Q: A tryptophan on a loop stands out at the binding site of our target, the ChsH2 C-terminal OB-fold domain-containing protein from Actinomycetota.

The target sequence is: MTFEMGEETRQVQGMWDISTYNYLINGAGLRLLVDSMKEKKIRGIKCPQCQAVYVPGPTFCRKCYIDIDEVVEVADTGVVMAYTVEMSDVRGNPLDNPRLSAMIKLDGADTWIIGTIAGFDWKDAKVGMKVKTIWVNEPVGSLADIDRFEVIQE

The starting minibinder is: AFINPELILIFQSLLDDSLRILYKNKDDKAKRRKIIVHVKDFFNDFMQNALREGLITPSEAEIFMLYFNSQLATIA

Here is the predicted structure of the unmutated complex.
């Protein structure tokens, strides 16, 4: 089956430079998110029925089972919900500065995103830490436009 | 350094597609259960492939699977 022209959802094909796998992806809500990053902003979609704010924003509410389309902006600050400490890179070389891979709940969102936290002593890491987004200087509309997250002083 | 941002994009898009299929089949309990098994197997294979190719660390894979399980639990 082929899609007819004019579908609201666009398929995005991703390729890994070193990967043997290719995936056909379809992510209108992810497109909204990466497009907002061009402005150093984070946007999601709100359900008008239960008021849940999704980031990235799906086109349906998982609780109310309705289609949703109300775009809202959330903060680029948030709270660490879970994390792991990265002691080595993907090749197994020790990192001079260990960092966190974390699930972060952005202020104003009811869902979590995945990000890297750096720039602090990993031994001080704990669930509930507050973090802020550090944006690249010239965002292009990519998840890489978030350079990292950093801990906010209490 | 961060988790590979292209991997995050692909992972989240595949997950959104899986959740949409579950949403479209909410009234067919037997089919929904089969879809859940297939989705779990697919994402386990996805993570194993990413690990094998050296695209992520074991710690990063752990975060992806925690996220996956949390999102799958929201579609009841």
């Amino acid at each position: 089956m082929t899609f007819e022209m004019g579908e609201e959802t666009r398929q995005v094909q991703g390729m890994w430079d070193i990967s043997t796998y290719n995936y056909l992806i379809n992510g209108a809500g992810l497109r909204l998110l990466v497009d907002s990053m061009k402005e150093k902003k984070i946007r999601g979609i709100k359900c008008p029925q239960c008021q849940a704010v999704y980031v990235p924003g799906p086109t349906f509410c998982r609780k109310c089972y309705i289609d949703i389309d109300e775009v809202v902006e959330v903060a680029d600050t948030g709270v660490v919900m879970a994390y792991t400490v990265e002691m080595s890179d993907v090749r197994g070389n020790p990192l001079d500065n260990p960092r966190l891979s974390a699930m972060i709940k952005l202020d104003g969102a009811d869902t979590w995103i995945i990000g890297t936290i750096a720039g602090f002593d990993w031994k001080d890491a704990k669930v509930g830490m507050k973090v802020k987004t550090i944006w690249v200087n010239e965002p292009v509309g990519s998840l890489a436009d978030i350079d990292r997250f950093e801990v906010i002083q209490e | 350094a961060f988790i590979n941002p292209e991997l995050i994009l692909i992972f989240q898009s595949l997950l959104d597609d899986s959740l949409r299929i579950l949403y479209k089949n909410k009234d067919d309990k037997a089919k929904r259960r089969k879809i859940i098994v297939h989705v779990k197997d697919f994402f386990n294979d996805f993570m194993q492939n990413a690990l094998r190719e050296g695209l992520i660390t074991p710690s990063e894979a752990e975060i992806f699977m925690l996220y996956f399980n949390s999102q799958l639990a929201t579609i009841a």

How does it sit?

A: Its first and third helices provide most of the contacts, with the third lying across the target's strands and reaching that tryptophan, Trp112. All structures and binding effects here are computed, with nothing measured. Mutations are always in the binder, their contact partners are in the target, and each variant is compared with the baseline, the best design so far.

Q: What comes of proline 5 to leucine with asparagine 49 to leucine?

A: A predicted loss. At the start of helix 1, Leu5 keeps proline's contact with target Leu143 but loses Ala144, while position 49 has no steady partner either way. The pose shifts, perhaps because proline's rigidity helps position the N-terminal loop.

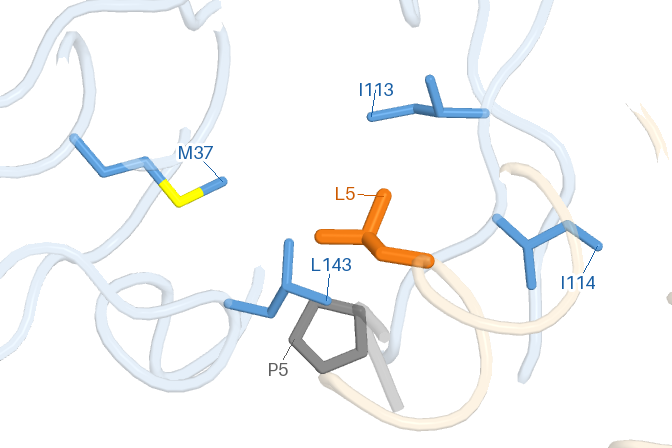
Proline 5 to leucine near target Ile114 and Leu143, with the old binder laid onto the new pose, the old side chain gray, the new orange and target residues blue. Each close-up shows one of several predicted models, with close polar atoms joined by dashes; only those that persist from model to model count as bonds in the text.

Q: And leucine 19 to aspartate with alanine 76 to leucine?

A: The calculation strongly disfavors them. Asp19 in helix 1 turns a packing contact with target Arg62 into a salt bridge and reaches Phe60, but the C-terminus loses its backbone hydrogen bond to Tyr65 and the binder moves. An added salt bridge does not guarantee a better interface.

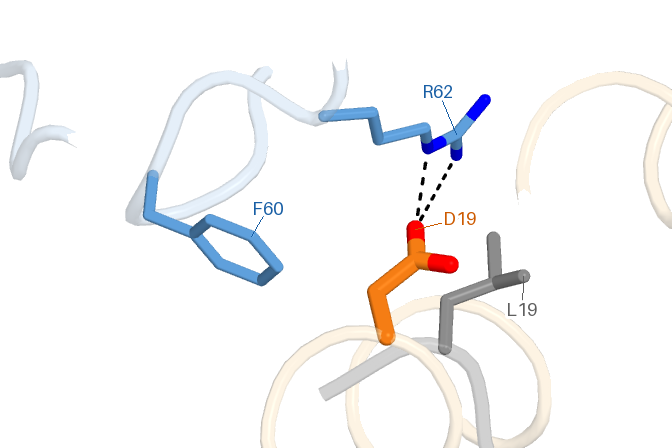
Leucine 19 to aspartate beside target Phe60 and Arg62.

Q: What about asparagine 4 to aspartate and isoleucine 75 to alanine?

A: Together they give a predicted loss. Position 4 has no lasting contact before or after. Near the C-terminus, alanine cannot reach target Phe60 as isoleucine does, so lost hydrophobic packing is a plausible cause.

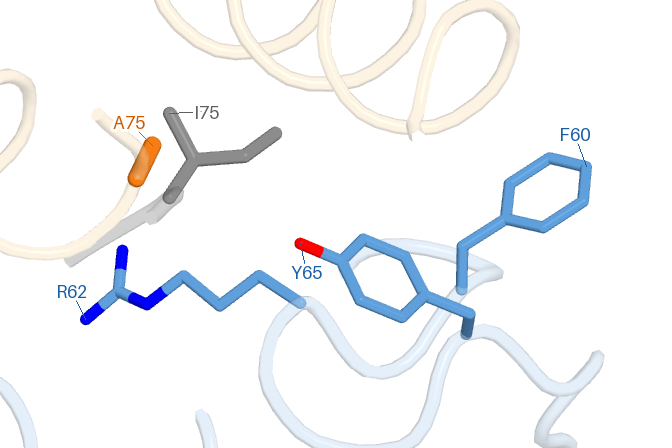
Isoleucine 75 to alanine near target Phe60, Arg62 and Tyr65.

Q: Asparagine 49 to aspartate, on its own?

A: The prediction is essentially unchanged, so the baseline stays. This helix 2 position goes from no steady contact to grazing target Tyr21, and seems too peripheral for the charge to matter.

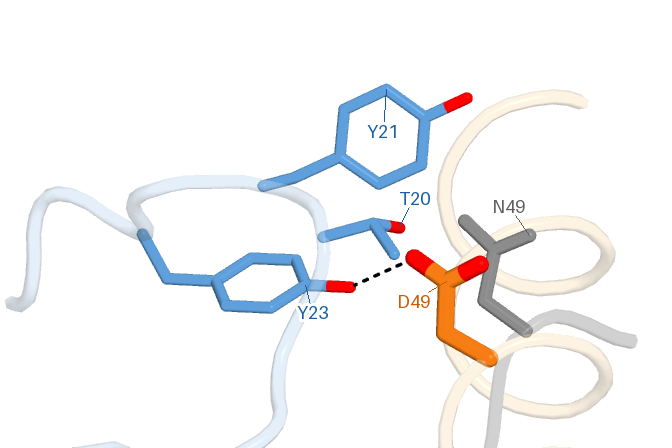
Asparagine 49 to aspartate near target Tyr21.

Q: How do phenylalanine 2 to tyrosine and alanine 76 to phenylalanine fare?

A: They come out level in the calculation. Tyr2 retains target Thr116 and Arg148 and trades Asp147 for Arg99 and Ala118, suggesting either ring fits. Residue 76 loses its backbone bond to Tyr65, so that bond appears dispensable.

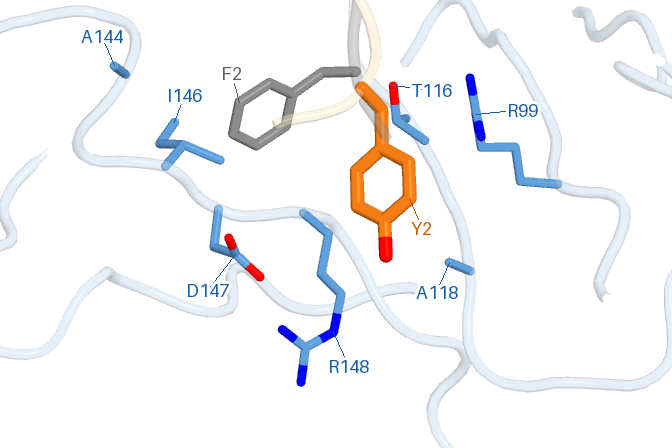
Phenylalanine 2 to tyrosine among target Arg99, Thr116, Ala118 and Arg148.

Q: Tyrosine 23 to leucine with serine 70 to methionine?

A: There is no clear predicted change. Binder Leu23 still lies against target Phe60 and Tyr65 and adds Arg62, but cannot hydrogen-bond to the Tyr65 backbone as tyrosine does. Met70 in helix 3 keeps Trp112 and adds Met103. The pose shifts, and the extra packing may offset the missing bond.

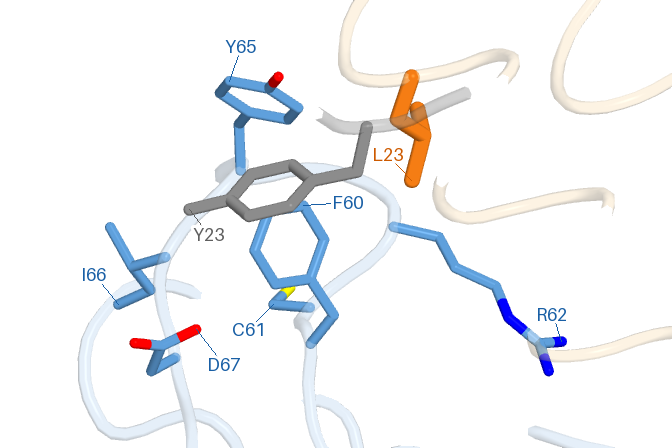
Tyrosine 23 to leucine beside target Phe60, Arg62 and Tyr65.

Q: What happens with leucine 14 to arginine and threonine 57 to alanine?

A: A large predicted loss. In the baseline, Leu14 rests against target Tyr23, while Thr57, in the loop before helix 3, hydrogen-bonds to Glu86 and touches Val90. The variant cannot be placed reliably, so there are no new contacts to explain the result.

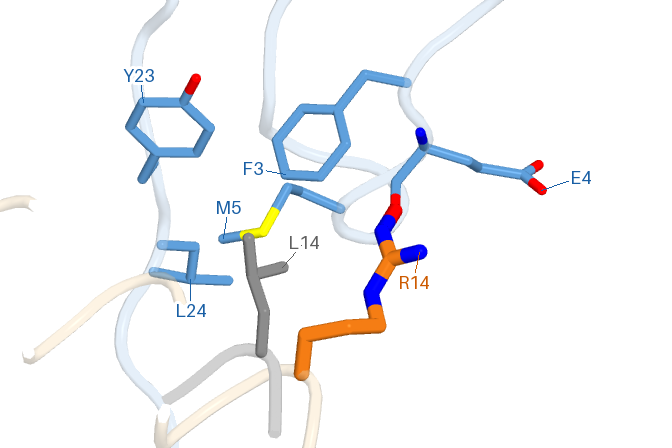
Leucine 14 to arginine near target Tyr23 and Leu24.

Q: Alanine 1 to glutamate with tyrosine 67 to phenylalanine?

A: This pair is disfavored by the calculation. Glu1 keeps its backbone bond to target Arg99 and adds a salt bridge. Phe67 in helix 3 retains Met103 and Ile114 but loses Trp112, including the hydrogen bond to its backbone. Either mutation could be responsible.

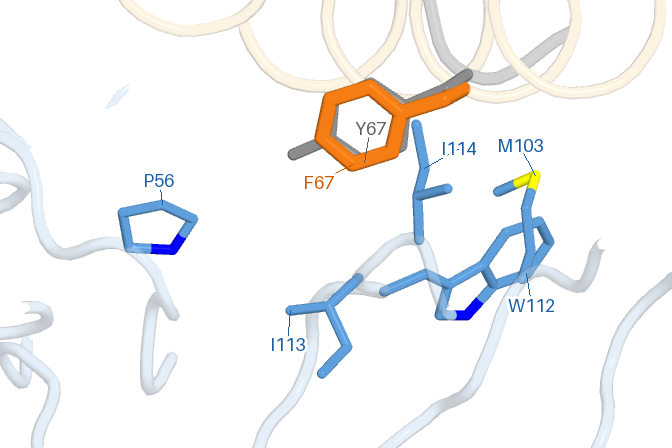
Tyrosine 67 to phenylalanine beside target Met103, Trp112 and Ile114.

Q: What of asparagine 4 to isoleucine and leucine 9 to isoleucine?

A: The result is a predicted loss. Position 4 still lacks a steady partner, and Ile9 holds target Leu30 but lets go of Ile25. The pose shifts and the N-terminal loop sheds contacts, possibly because branching next to the backbone changes how helix 1 settles.

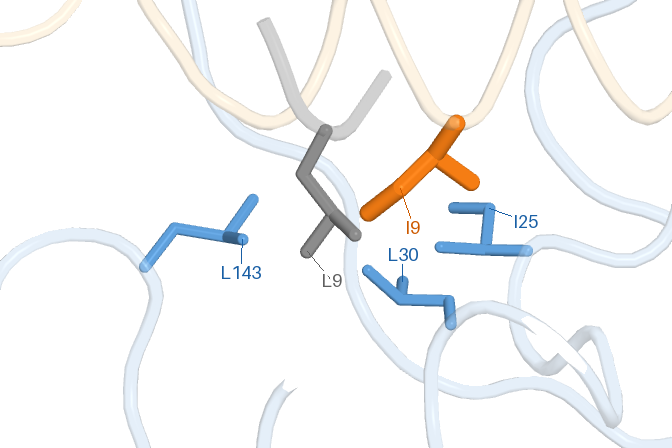
Leucine 9 to isoleucine near target Ile25, Leu30 and Leu143.

Q: And glutamate 60 to glutamine alone?

A: A predicted gain, and it becomes the baseline. Glu60 in helix 3 sits close to target Glu86, putting like charges together. Glutamine is similar in size but neutral, and both touches and hydrogen-bonds to Glu86. Relief of repulsion is the likely reason.

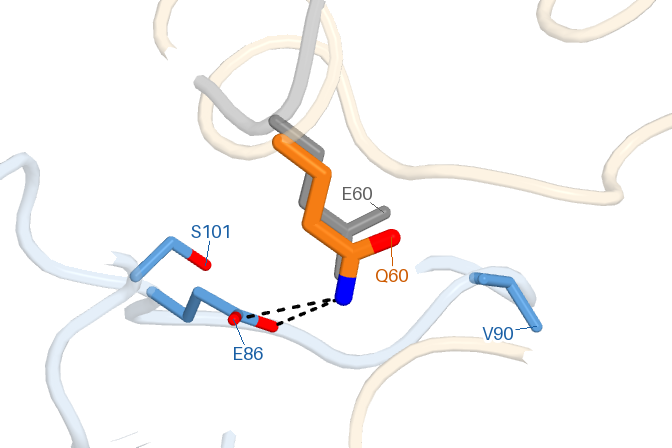
Glutamate 60 to glutamine beside target Glu86.

Q: Aspartate 17 to leucine with tyrosine 67 to isoleucine?

A: They are heavily disfavored by the calculation. Binder Asp17 hydrogen-bonds to the backbone of target Asn26, whereas leucine only brushes Glu8 and Thr9. Ile67 keeps Met103 and Ile114 but gives up Trp112. Losing polar anchors on both helices may be too much.

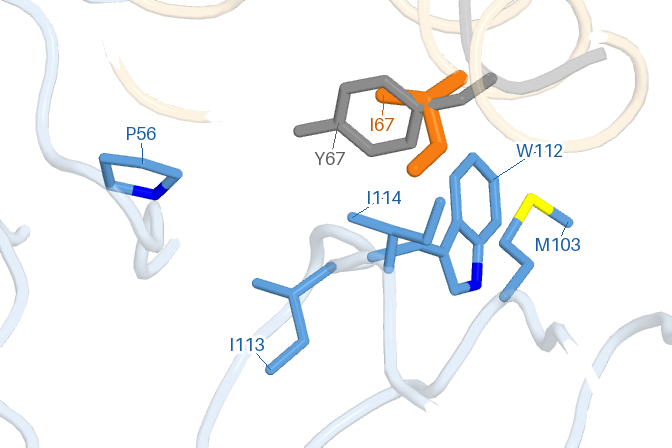
Tyrosine 67 to isoleucine beside target Met103, Trp112 and Ile114.

Q: How about glutamine 12 to asparagine and leucine 19 to tyrosine?

A: These bring a predicted loss. Asn12 still meets target Pro56, and Tyr19 adds Phe60 to the Arg62 contact. The binder shifts, dropping contacts with Ala118, Ala144 and Trp16, but the local changes do not explain why.

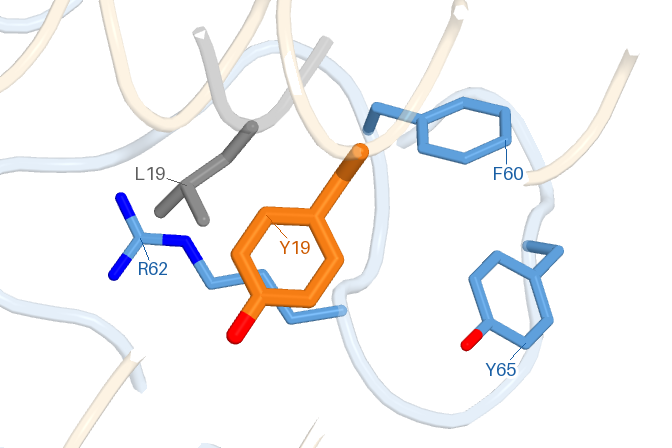
Leucine 19 to tyrosine near target Phe60, Arg62 and Tyr65.

Q: Glutamate 53 to arginine with serine 70 to alanine?

A: The calculation favors them, and both carry forward. In helix 2, Glu53 touches target Trp16 and hydrogen-bonds to Ser19; arginine exchanges these for a salt bridge with target Asp17. Ala70 stays against Trp112 and suits a helix better than serine. Either could supply the gain.

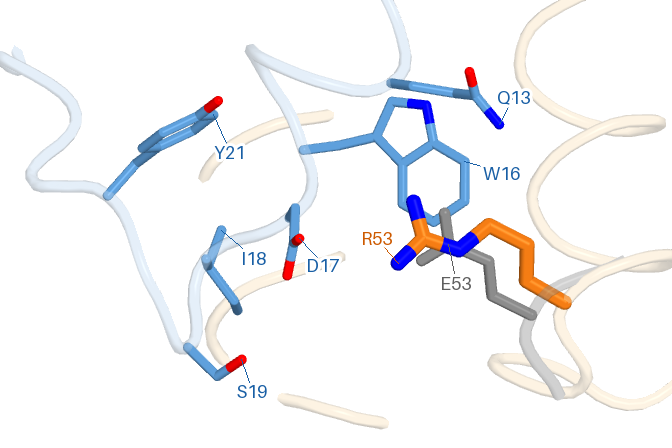
Glutamate 53 to arginine near target Trp16, Asp17 and Ser19.

Q: What does leucine 9 to asparagine do with tyrosine 67 to valine?

A: The predicted outcome is a tie, leaving the baseline in place. Asn9 only skims leucine's partners, target Ile25, Leu30 and Leu143. Val67 retains Met103 and Ile114 and releases Trp112, but binder Gln71 now bonds to that tryptophan's backbone and Thr74 leans against it, which may compensate.

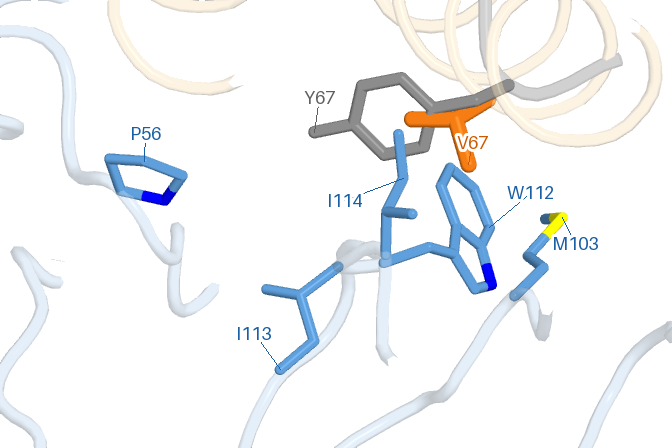
Tyrosine 67 to valine beside target Met103, Trp112 and Ile114.

Q: And isoleucine 8 to glutamine with tyrosine 67 to valine?

A: A predicted gain, so both enter the baseline. Gln8 preserves isoleucine's contact with target Leu143 and adds a hydrogen bond to the Ile114 backbone. Val67 again keeps Met103 and Ile114 without Trp112. The difference from the previous variant may lie in the new bond, in retaining Leu9, or both.

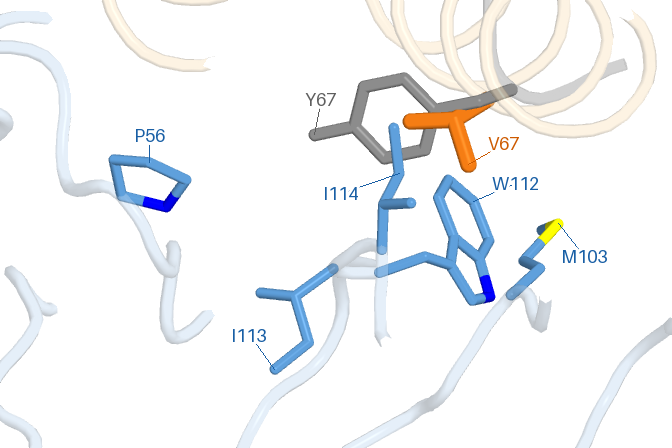
Tyrosine 67 to valine near target Pro56, Met103, Trp112 and Ile114.

Q: Glutamine 12 to phenylalanine with arginine 20 to tyrosine?

A: Neither gain nor loss is predicted. Phe12 adds target Ile114 to Leu30 and Pro56, while Tyr20 keeps Phe60 but forfeits arginine's hydrogen bond to Thr59. Gln8 also loses its bond to Ile114, so packing may simply replace polar contacts.

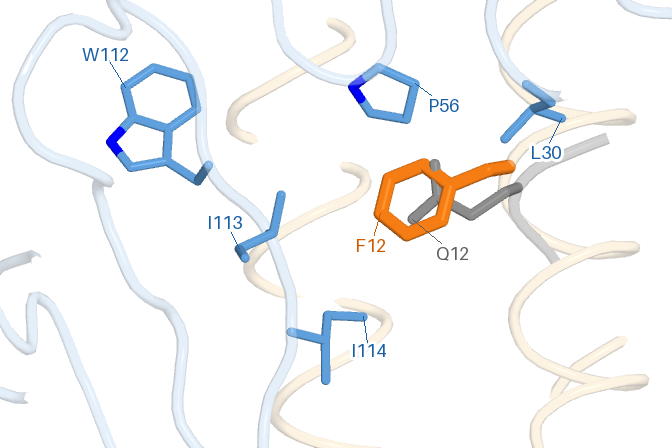
Glutamine 12 to phenylalanine near target Leu30, Pro56 and Ile114.

Q: What about isoleucine 10 to methionine and isoleucine 63 to valine?

A: The calculation rates them about even with the baseline. Met10 loosens the contact with target Trp16. Val63 loses Tyr83 but still nestles among Thr84, Ser101, Ala102, Met103 and Ile114, suggesting these strands accept a slightly smaller hydrophobic residue.

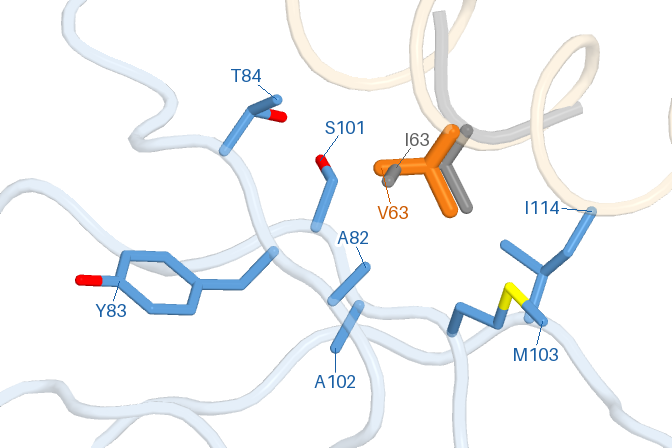
Isoleucine 63 to valine among target Tyr83, Thr84, Met103 and Ile114.

Q: Arginine 32 to isoleucine with isoleucine 75 to aspartate?

A: The predicted loss is large. Ile32 in helix 2 cannot make arginine's hydrogen bond to target Tyr65, and Asp75 keeps Arg62 but also leaves Tyr65. The pose shifts, plausibly because that ring loses polar and hydrophobic support together.

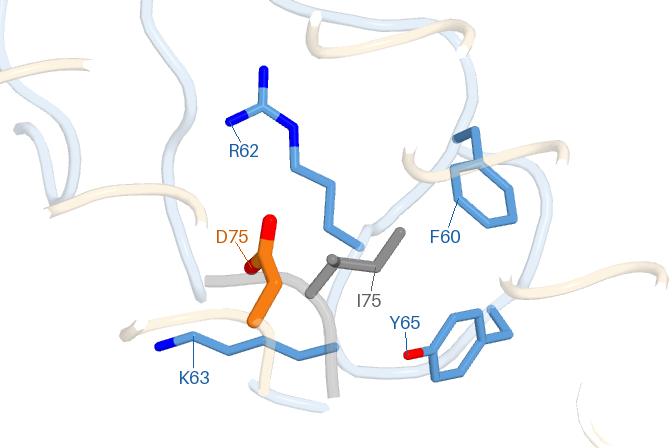
Isoleucine 75 to aspartate near target Arg62 and Tyr65.

Q: And glutamate 6 to serine with leucine 14 to valine?

A: They are strongly disfavored by the calculation. Neither original residue has a steady partner in this baseline, and only Val14 gains one, target Tyr23. The binder moves, and its Phe2 leaves Arg99, Thr116 and Arg148. Both replacements suit helices less well, which might unsettle helix 1.

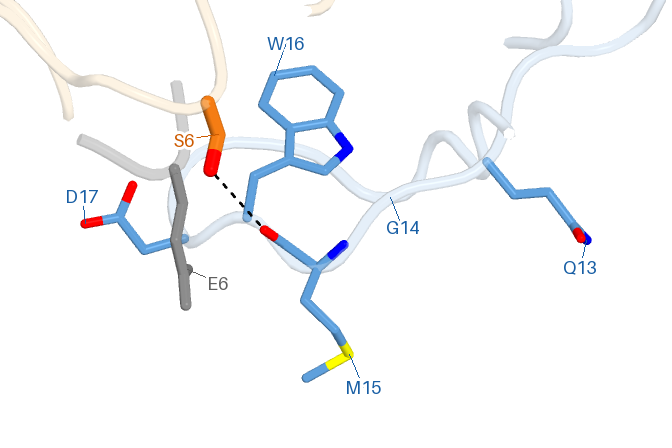
Glutamate 6 to serine near target Met15, Trp16 and Asp17.

Q: Which design comes out best?

A: The one carrying Gln8, Arg53, Gln60, Val67 and Ala70. It shows a large predicted gain over the start, with a confidently modelled interface.

Its sequence is: AFINPELQLIFQSLLDDSLRILYKNKDDKAKRRKIIVHVKDFFNDFMQNALRRGLITPSQAEIFMLVFNAQLATIA

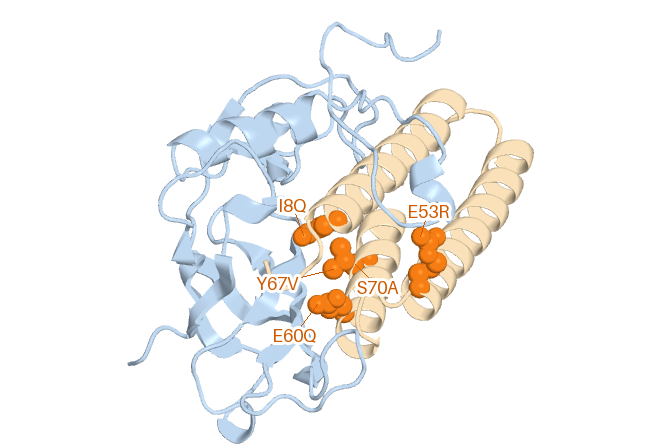
The whole final complex, with the target pale blue, the binder pale orange and side chains that differ from the start as orange spheres.

Q: So what does this target want from a binder?

A: The predictions favor hydrophobic residues at binder positions 63 and 67 against target Met103 and Ile114, and neutral glutamine at 60 beside Glu86, the only gain traced to a single mutation. The best design also uses glutamine at 8 for the Ile114 backbone, arginine at 53 for target Asp17, and alanine at 70 against Trp112.

They favor keeping an aromatic ring at binder position 2, proline at 5, leucine at 9, 14 and 19, and Arg32 and Ile75 around target Tyr65, though that evidence comes from paired mutations. They argue against a negative charge facing Glu86, against stripping Tyr65 of its partners, and against adding a salt bridge at the expense of the surrounding fit.